# Fitting a minibinder to a GNAT acetyltransferase

The surface our binder covers is a stretch of strands and flanking loops, where hydrophobic patches lie among charged side chains. It belongs to a GNAT family N-acetyltransferase from Actinomycetes.

Here is the target: MEHTVPLILTTRRLDITRFDSGDLDDRLAYQSREDVARYLYREPLSREACAAGIERAVATTTLEAEGDTLIFAIRVRGERRVVGEVVLTLSDRRASQLEIGWVFNPEDAGRGYATEAARAIAELAFSEYGAHRLFARLDTENERSVLLCRRLGFRREAHLVENDRRLSGAWGSEFVYAALEEDLIRDDAPWR

And here is our starting binder, 64 residues long: MAGYAVIADAPLPMDSDGKLFDLDNPEERYDPEEKRIDGKLHLLLTNVKTGETKLVPARPRRRY

In silico complex, binder last:
Amino acid sequence: MEHTVPLILTTRRLDITRFDSGDLDDRLAYQSREDVARYLYREPLSREACAAGIERAVATTTLEAEGDTLIFAIRVRGERRVVGEVVLTLSDRRASQLEIGWVFNPEDAGRGYATEAARAIAELAFSEYGAHRLFARLDTENERSVLLCRRLGFRREAHLVENDRRLSGAWGSEFVYAALEEDLIRDDAPWR
Amino acid sequence: MAGYAVIADAPLPMDSDGKLFDLDNPEERYDPEEKRIDGKLHLLLTNVKTGETKLVPARPRRRY
Repeated sequence: MEHTVPLILTTRRLDITRFDSGDLDDRLAYQSREDVARYLYREPLSREACAAGIERAVATTTLEAEGDTLIFAIRVRGERRVVGEVVLTLSDRRASQLEIGWVFNPEDAGRGYATEAARAIAELAFSEYGAHRLFARLDTENERSVLLCRRLGFRREAHLVENDRRLSGAWGSEFVYAALEEDLIRDDAPWR
Repeated sequence: MAGYAVIADAPLPMDSDGKLFDLDNPEERYDPEEKRIDGKLHLLLTNVKTGETKLVPARPRRRY
């Protein structure tokens, strides 16, 4: 059976595509969770918001204007089930800067999927989308994302102390991690 | 919208339906619409109840 959404790329364990309307239940499963939204400075998403987000993700296919965003659905290879997403945003056109972000289902954590997907999309950002610099912004308490950035080879370039308010009203702080293409760690599993 | 739309960095958090609200006035909710002015991203915020609008500068929000 052919997929309704074209395959963008395949990694060792993952198929990476765009979202389609059939992904709503899978996306809702992680985006509605409080632990997923904890460091995102927003509420967990409703079903309606997840559906609307898929519609917007389907409609946006290019990174041409600042703020344009591509959202990649991450699936276990050979399966339709979505385990998470990686996001690219055109942040600064003149300086060729893209922002990368990710959200993964905690039920699929601990298997290296987030790192494998984020590395593949980071490489795609440099090779296909014209990135010169790729960066991520994280709440400083988001330890899993900090470790992910380190595994990708990103440098911590900024620590913004108490720069935003969390939904609780408490002050949150932000790290900025960034990489040039040559900084990426390509762990091709040398022991095959 | 929320989590996948370009979510500009406004001084307002986002609720579960993708609307923005002010922590100091949480009863007021705004529908955001992205606008580009002089190549820079802005949000046109429409108050859900009154229909009044305001335009604010924006940047993408944190993803992780």

Every structure and every verdict on binding comes from computation, not measurement. Each variant makes substitutions in the binder and is compared with the running best.

## Arginine 63 to tyrosine

This substitution is predicted to be helpful, and we keep it. In the binder's tail, Arg63 rests on target Gly101. Tyrosine also reaches target Val87 and pairs its backbone with Trp102, suggesting that a ring suits this nonpolar patch.

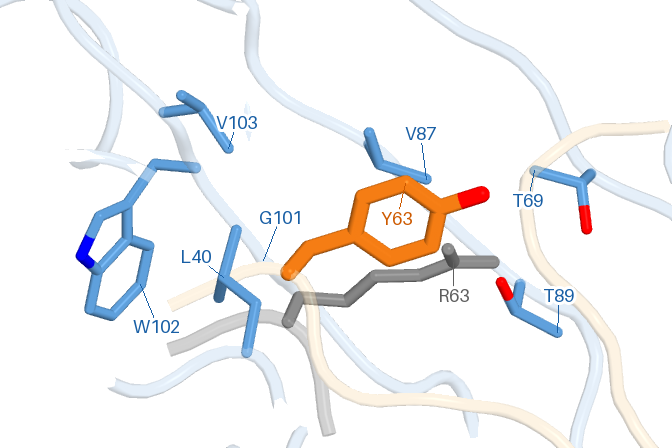
Arginine 63 to tyrosine near target Val87 and Gly101, with old side chains gray, new ones orange and target residues blue. Only one of the repeated predictions is pictured each time, with dashes for its possible hydrogen bonds; the text goes by what most predictions agree on, which may be fewer bonds.

## Glycine 3 to tyrosine, serine 16 to alanine, tyrosine 63 to arginine

Together, these are predicted to be harmful. Arg63 leaves the nonpolar patch for salt bridges with target Asp164 and Glu174. Loop residue 16 keeps its backbone bonds, and residue 3 makes no steady contact. We cannot single out a cause.

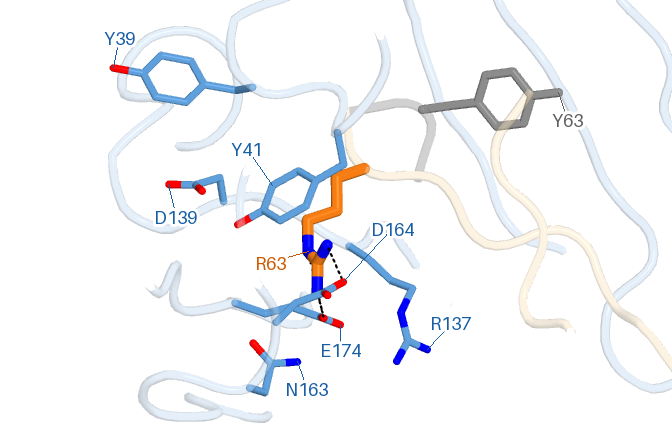
Tyrosine 63 to arginine near target Asp164 and Glu174, with the old binder overlaid on the new pose.

## Aspartate 15 to arginine, proline 60 to glycine, tyrosine 63 to arginine

The prediction is very harmful. Previously, Asp15 touches target Glu43 and Pro60's backbone bonds to target Arg137. Now the binder has no reliable placement, so contacts cannot explain the loss.

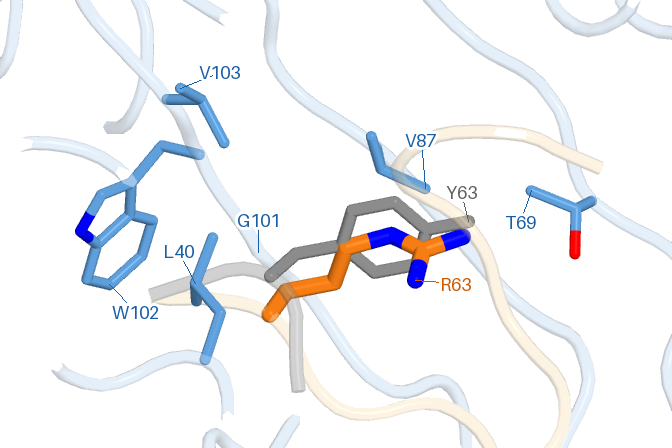
Tyrosine 63 to arginine, with target Val87, Gly101 and Trp102.

## Alanine 8 to aspartate, proline 13 to arginine, aspartate 31 to alanine

We get a helpful prediction and carry all three forward. On the binder's second strand, Pro13 lies against target Leu167. Arginine keeps that contact, adding a salt bridge to target Asp164 and a hydrogen bond to Arg165's backbone. The other two make no steady contact, so Arg13 is a plausible contributor, although the whole pose also shifts.

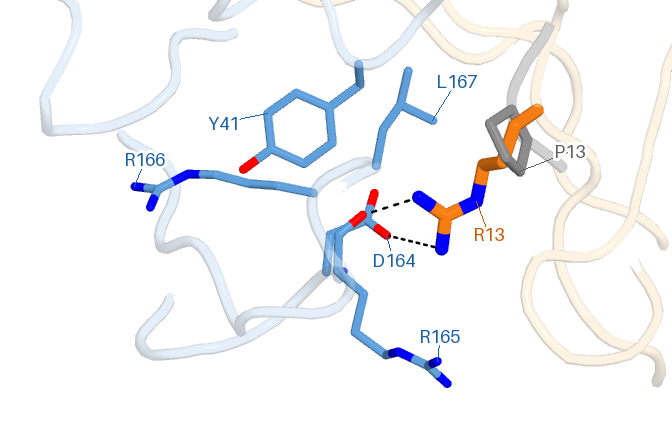
Proline 13 to arginine beside target Asp164, Arg165 and Leu167.

## Aspartate 9 to glycine, arginine 36 to lysine, tyrosine 63 to arginine

This set is predicted to be helpful and becomes the running best. In the shifted pose, Tyr63 already sits by target Asp164 and Glu174, where arginine can form salt bridges. Lys36 pairs with target Asp68, binder Gly39 and Leu41 gain backbone bonds to target Glu66, and residue 9 makes no steady contact. The value of Arg63 may depend on pose and accompanying substitutions.

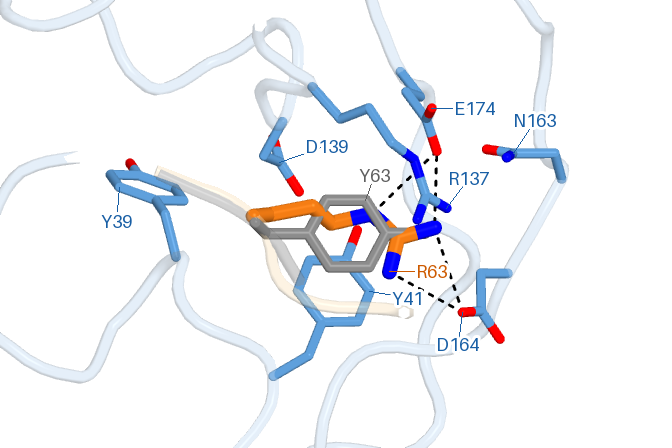
Tyrosine 63 to arginine among target Tyr41, Asp164 and Glu174.

## Isoleucine 7 to leucine, serine 16 to alanine, threonine 53 to glutamine

These are predicted to be helpful, and all stay. Residue 16 holds target Glu43 and Ser46 through its backbone, so the hydroxyl seems dispensable. Strand residues 7 and 53 have no steady contacts. The binder's Met1 and Ala2 settle against target Asp164 and Tyr41, though why is unclear.

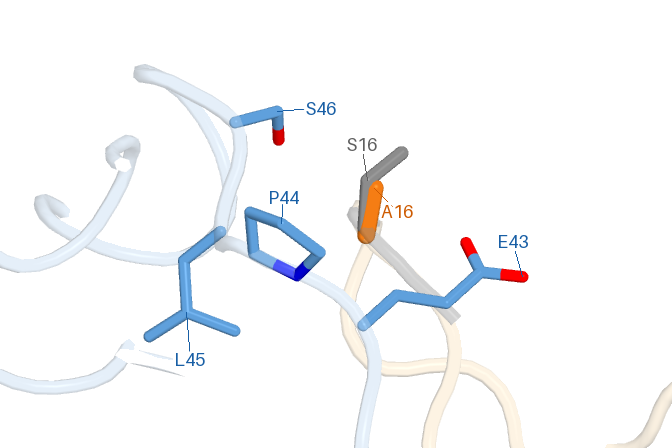
Serine 16 to alanine beside target Glu43 and Ser46.

## Glycine 3 to tyrosine

Alone, this is predicted to be very harmful. The new ring only grazes target Arg56, while binder residues 1 and 2 lose their hold on target Asp164 and Tyr41. Glycine's flexibility may let that end lie down.

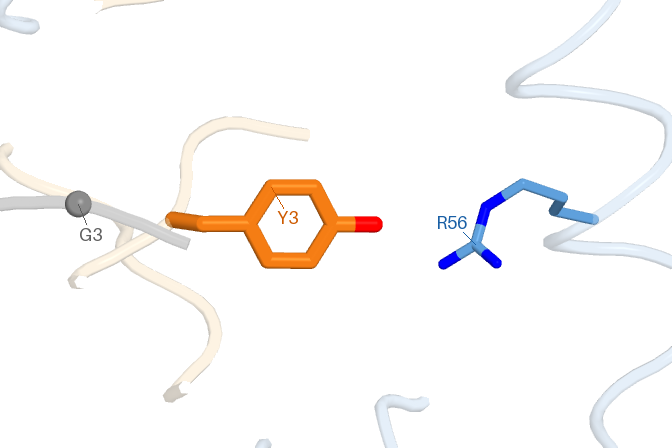
Glycine 3 to tyrosine near target Arg56.

## Tyrosine 4 to phenylalanine, glutamate 34 to isoleucine, arginine 62 to histidine

Here the predicted effect is strongly harmful. Residue 62 trades a hydrogen bond with target Thr89 for one with Glu99. Residue 4 loses a faint touch on target Arg42, and residue 34 still brushes Arg56. The binder's first two residues again let go.

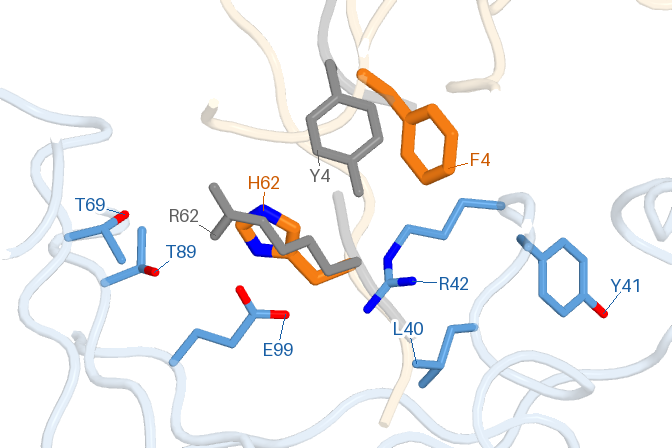
Arginine 62 to histidine and tyrosine 4 to phenylalanine, with target Arg42, Thr89 and Glu99.

## Alanine 2 to valine, aspartate 15 to asparagine, phenylalanine 21 to tryptophan

This variant is predicted to be very harmful. Valine loses alanine's contacts with target Tyr41 and Asp164, perhaps because a branched side chain fits poorly. Asn15 remains peripheral and Trp21 leans on target Leu167, but neither can be cleared of blame.

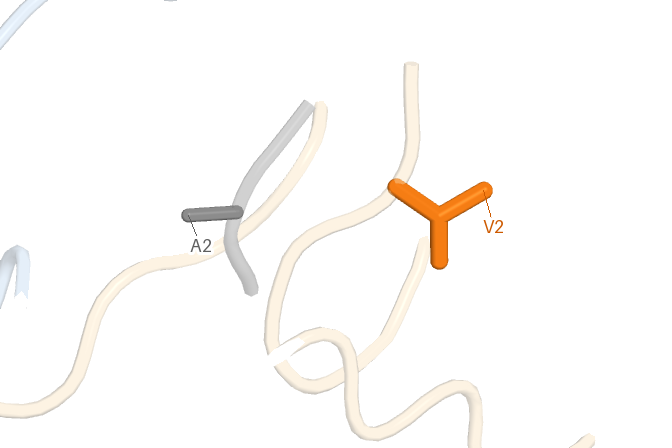
Alanine 2 to valine, with the old binder overlaid on the new pose and no target residue close enough to draw.

## Lysine 40 to histidine

The prediction is harmful. On the binder's fifth strand, histidine keeps lysine's packing against target Glu66 and adds a hydrogen bond. Yet residues 1 and 2 lose their contacts, which may outweigh that local gain.

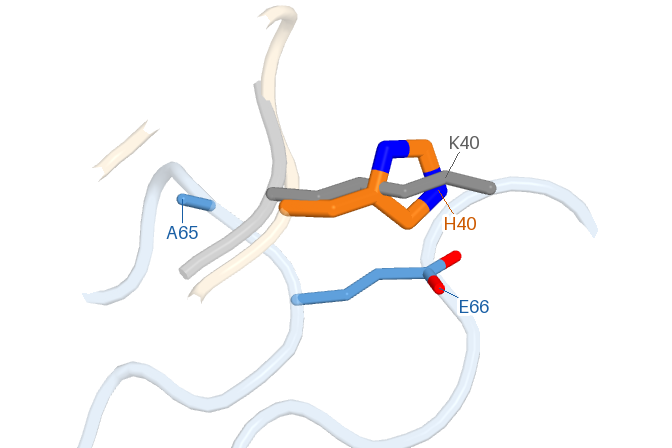
Lysine 40 to histidine beside target Ala65 and Glu66.

## Proline 60 to tyrosine

This substitution is predicted to be helpful, and we adopt it. Proline only skims the target, whereas tyrosine packs against Gly67. A target glycine leaves exposed backbone, which a larger side chain can plausibly cover.

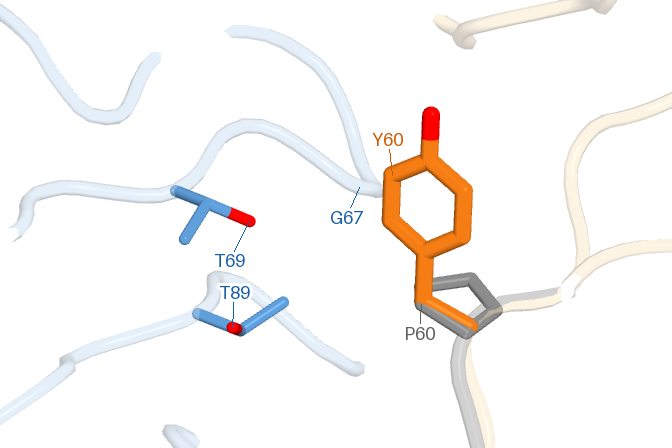
Proline 60 to tyrosine near target Gly67 and Thr89.

## Tyrosine 60 to leucine

Leucine is predicted to be harmless, with no gain, so tyrosine stays. It covers target Gly67 too, suggesting that bulk matters more than aromaticity.

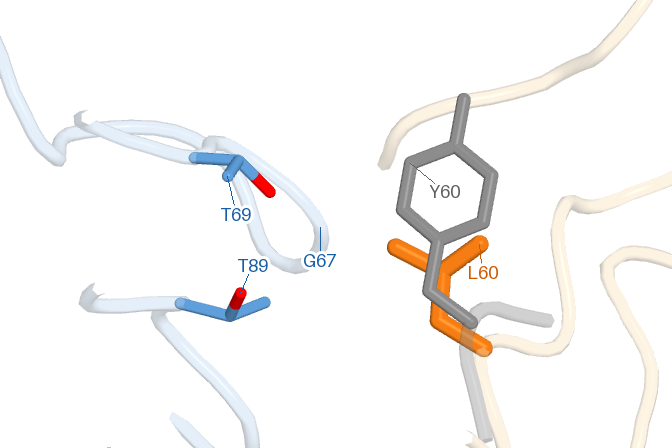
Tyrosine 60 to leucine near target Gly67.

## Phenylalanine 21 to aspartate, leucine 41 to isoleucine, tyrosine 64 to isoleucine

The combination is predicted to be very harmful, leaving no trustworthy pose. Beforehand, Tyr64 nestles against target Val87, Gly101, Trp102 and Val103, Leu41 pairs with target Glu66, and Phe21 barely reaches the target. Losing the terminal ring could be costly, but it is not tested alone.

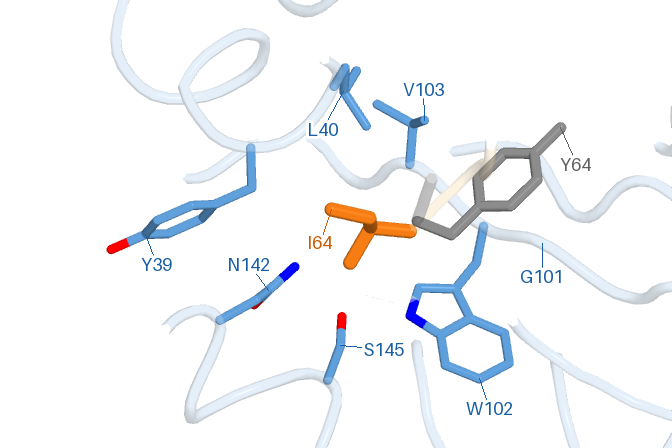
Tyrosine 64 to isoleucine, with target Gly101, Trp102 and Val103.

## Arginine 13 to lysine, lysine 36 to glutamine, arginine 61 to lysine

These are predicted to be strongly harmful. Lys13 preserves arginine's contacts, Gln36 adds a bond to target Glu66's backbone, and Lys61 loosens from target Arg137. Those small differences explain little, though the binder's first two residues detach.

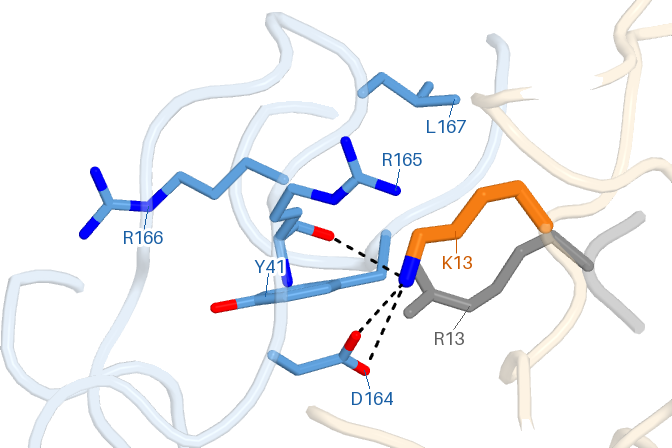
Arginine 13 to lysine beside target Asp164, Arg165 and Leu167.

## Leucine 23 to isoleucine

We get a harmless, essentially unchanged prediction, and leucine stays. In this binder loop, isoleucine gives up target Leu167 but still packs against Arg165.

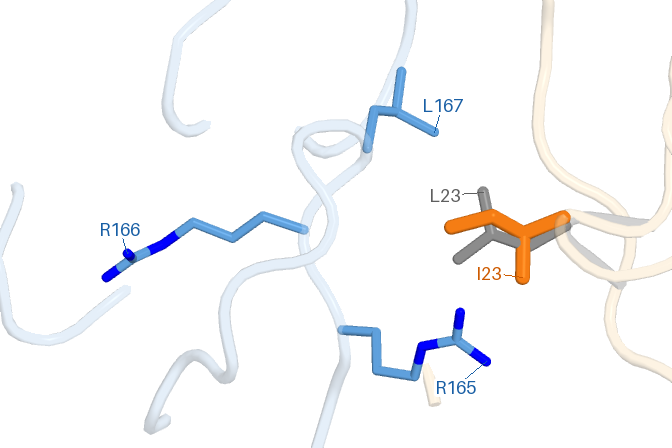
Leucine 23 to isoleucine near target Arg165 and Leu167.

## Lysine 36 to arginine

This swap is predicted to be harmless but no improvement, so we retain lysine. Arginine exchanges packing on target Ala65 for a salt bridge with Asp68, while nearby backbone bonds to target Glu66 disappear. The effects may cancel.

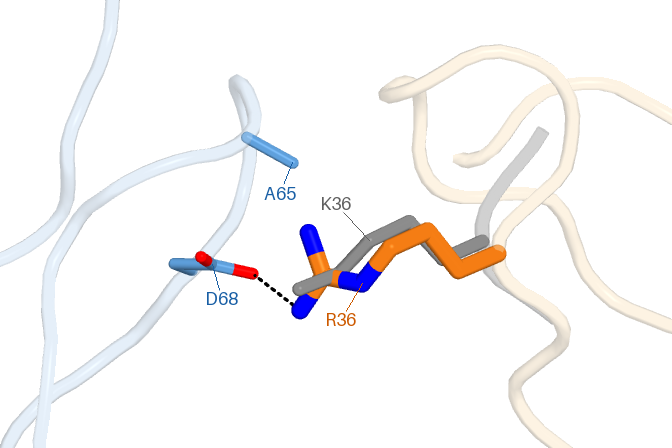
Lysine 36 to arginine, with target Ala65 and Asp68.

## Leucine 23 to histidine

Histidine is predicted to be very harmful. It keeps target Leu167 but loses Arg165, the reverse of isoleucine. I infer that an aliphatic side chain against Arg165's hydrocarbon stem suits this spot better than a polar ring.

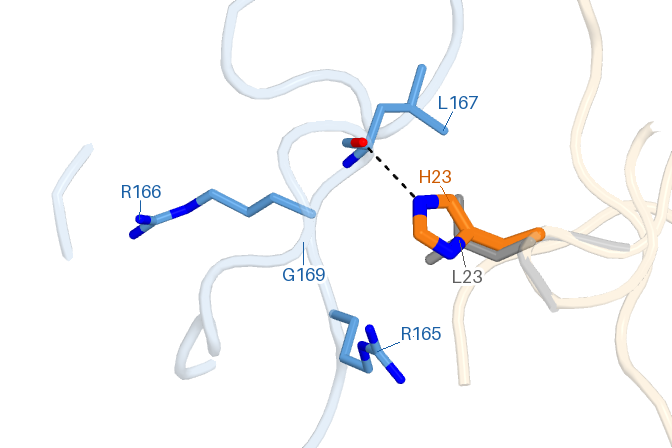
Leucine 23 to histidine near target Arg165 and Leu167.

## Arginine 13 to asparagine

The predicted result is very harmful. Short, neutral asparagine bonds to target Tyr41's backbone but loses the links to Asp164 and Arg165, and binder residues 1 and 2 release. Reach and charge both seem to matter.

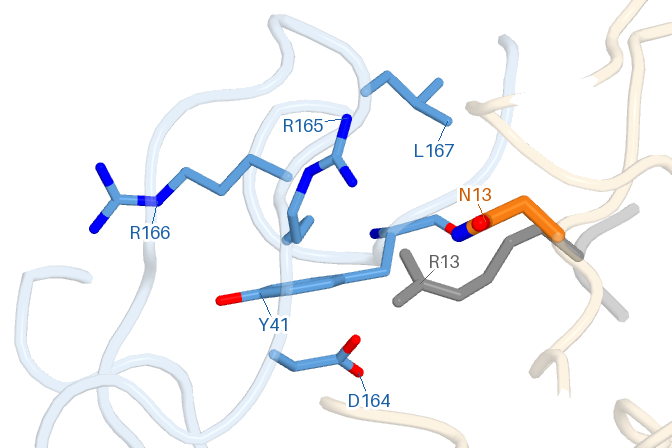
Arginine 13 to asparagine among target Tyr41, Asp164 and Arg165.

## What this target wants

The overall best is the variant that introduced Tyr60, predicted to bind far better than the start, with a confidently modelled interface.

Its sequence is: MAGYAVLDGAPLRMDADGKLFDLDNPEERYAPEEKKIDGKLHLLLTNVKTGEQKLVPARYRRRY

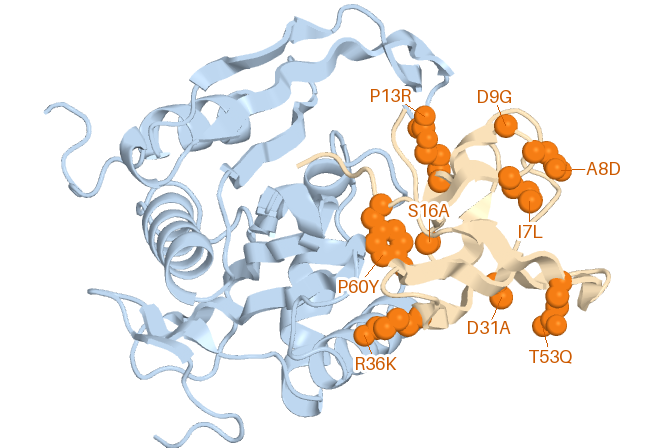
The final complex, with the target pale blue, the binder pale orange and side chains that differ from the start as orange spheres.

The predictions favor long, positive side chains facing target Asp164 and Glu174, supplied by binder Arg13 and, in this pose, Arg63. They favor leucine or isoleucine at binder position 23 against target Arg165, and tyrosine or leucine at 60 over target Gly67. Binder Tyr64 fills the patch around target Trp102, while backbone bonds from residues 14, 16, 39 and 41 hold target Glu43, Ser46 and Glu66.

They disfavor asparagine at binder position 13, histidine at 23 or 40, and tyrosine at 3. Finally, they favor keeping Ala2 and Gly3 small: many losing variants lift the binder's first residues off target Tyr41 and Asp164, even when the substitution lies far away in sequence.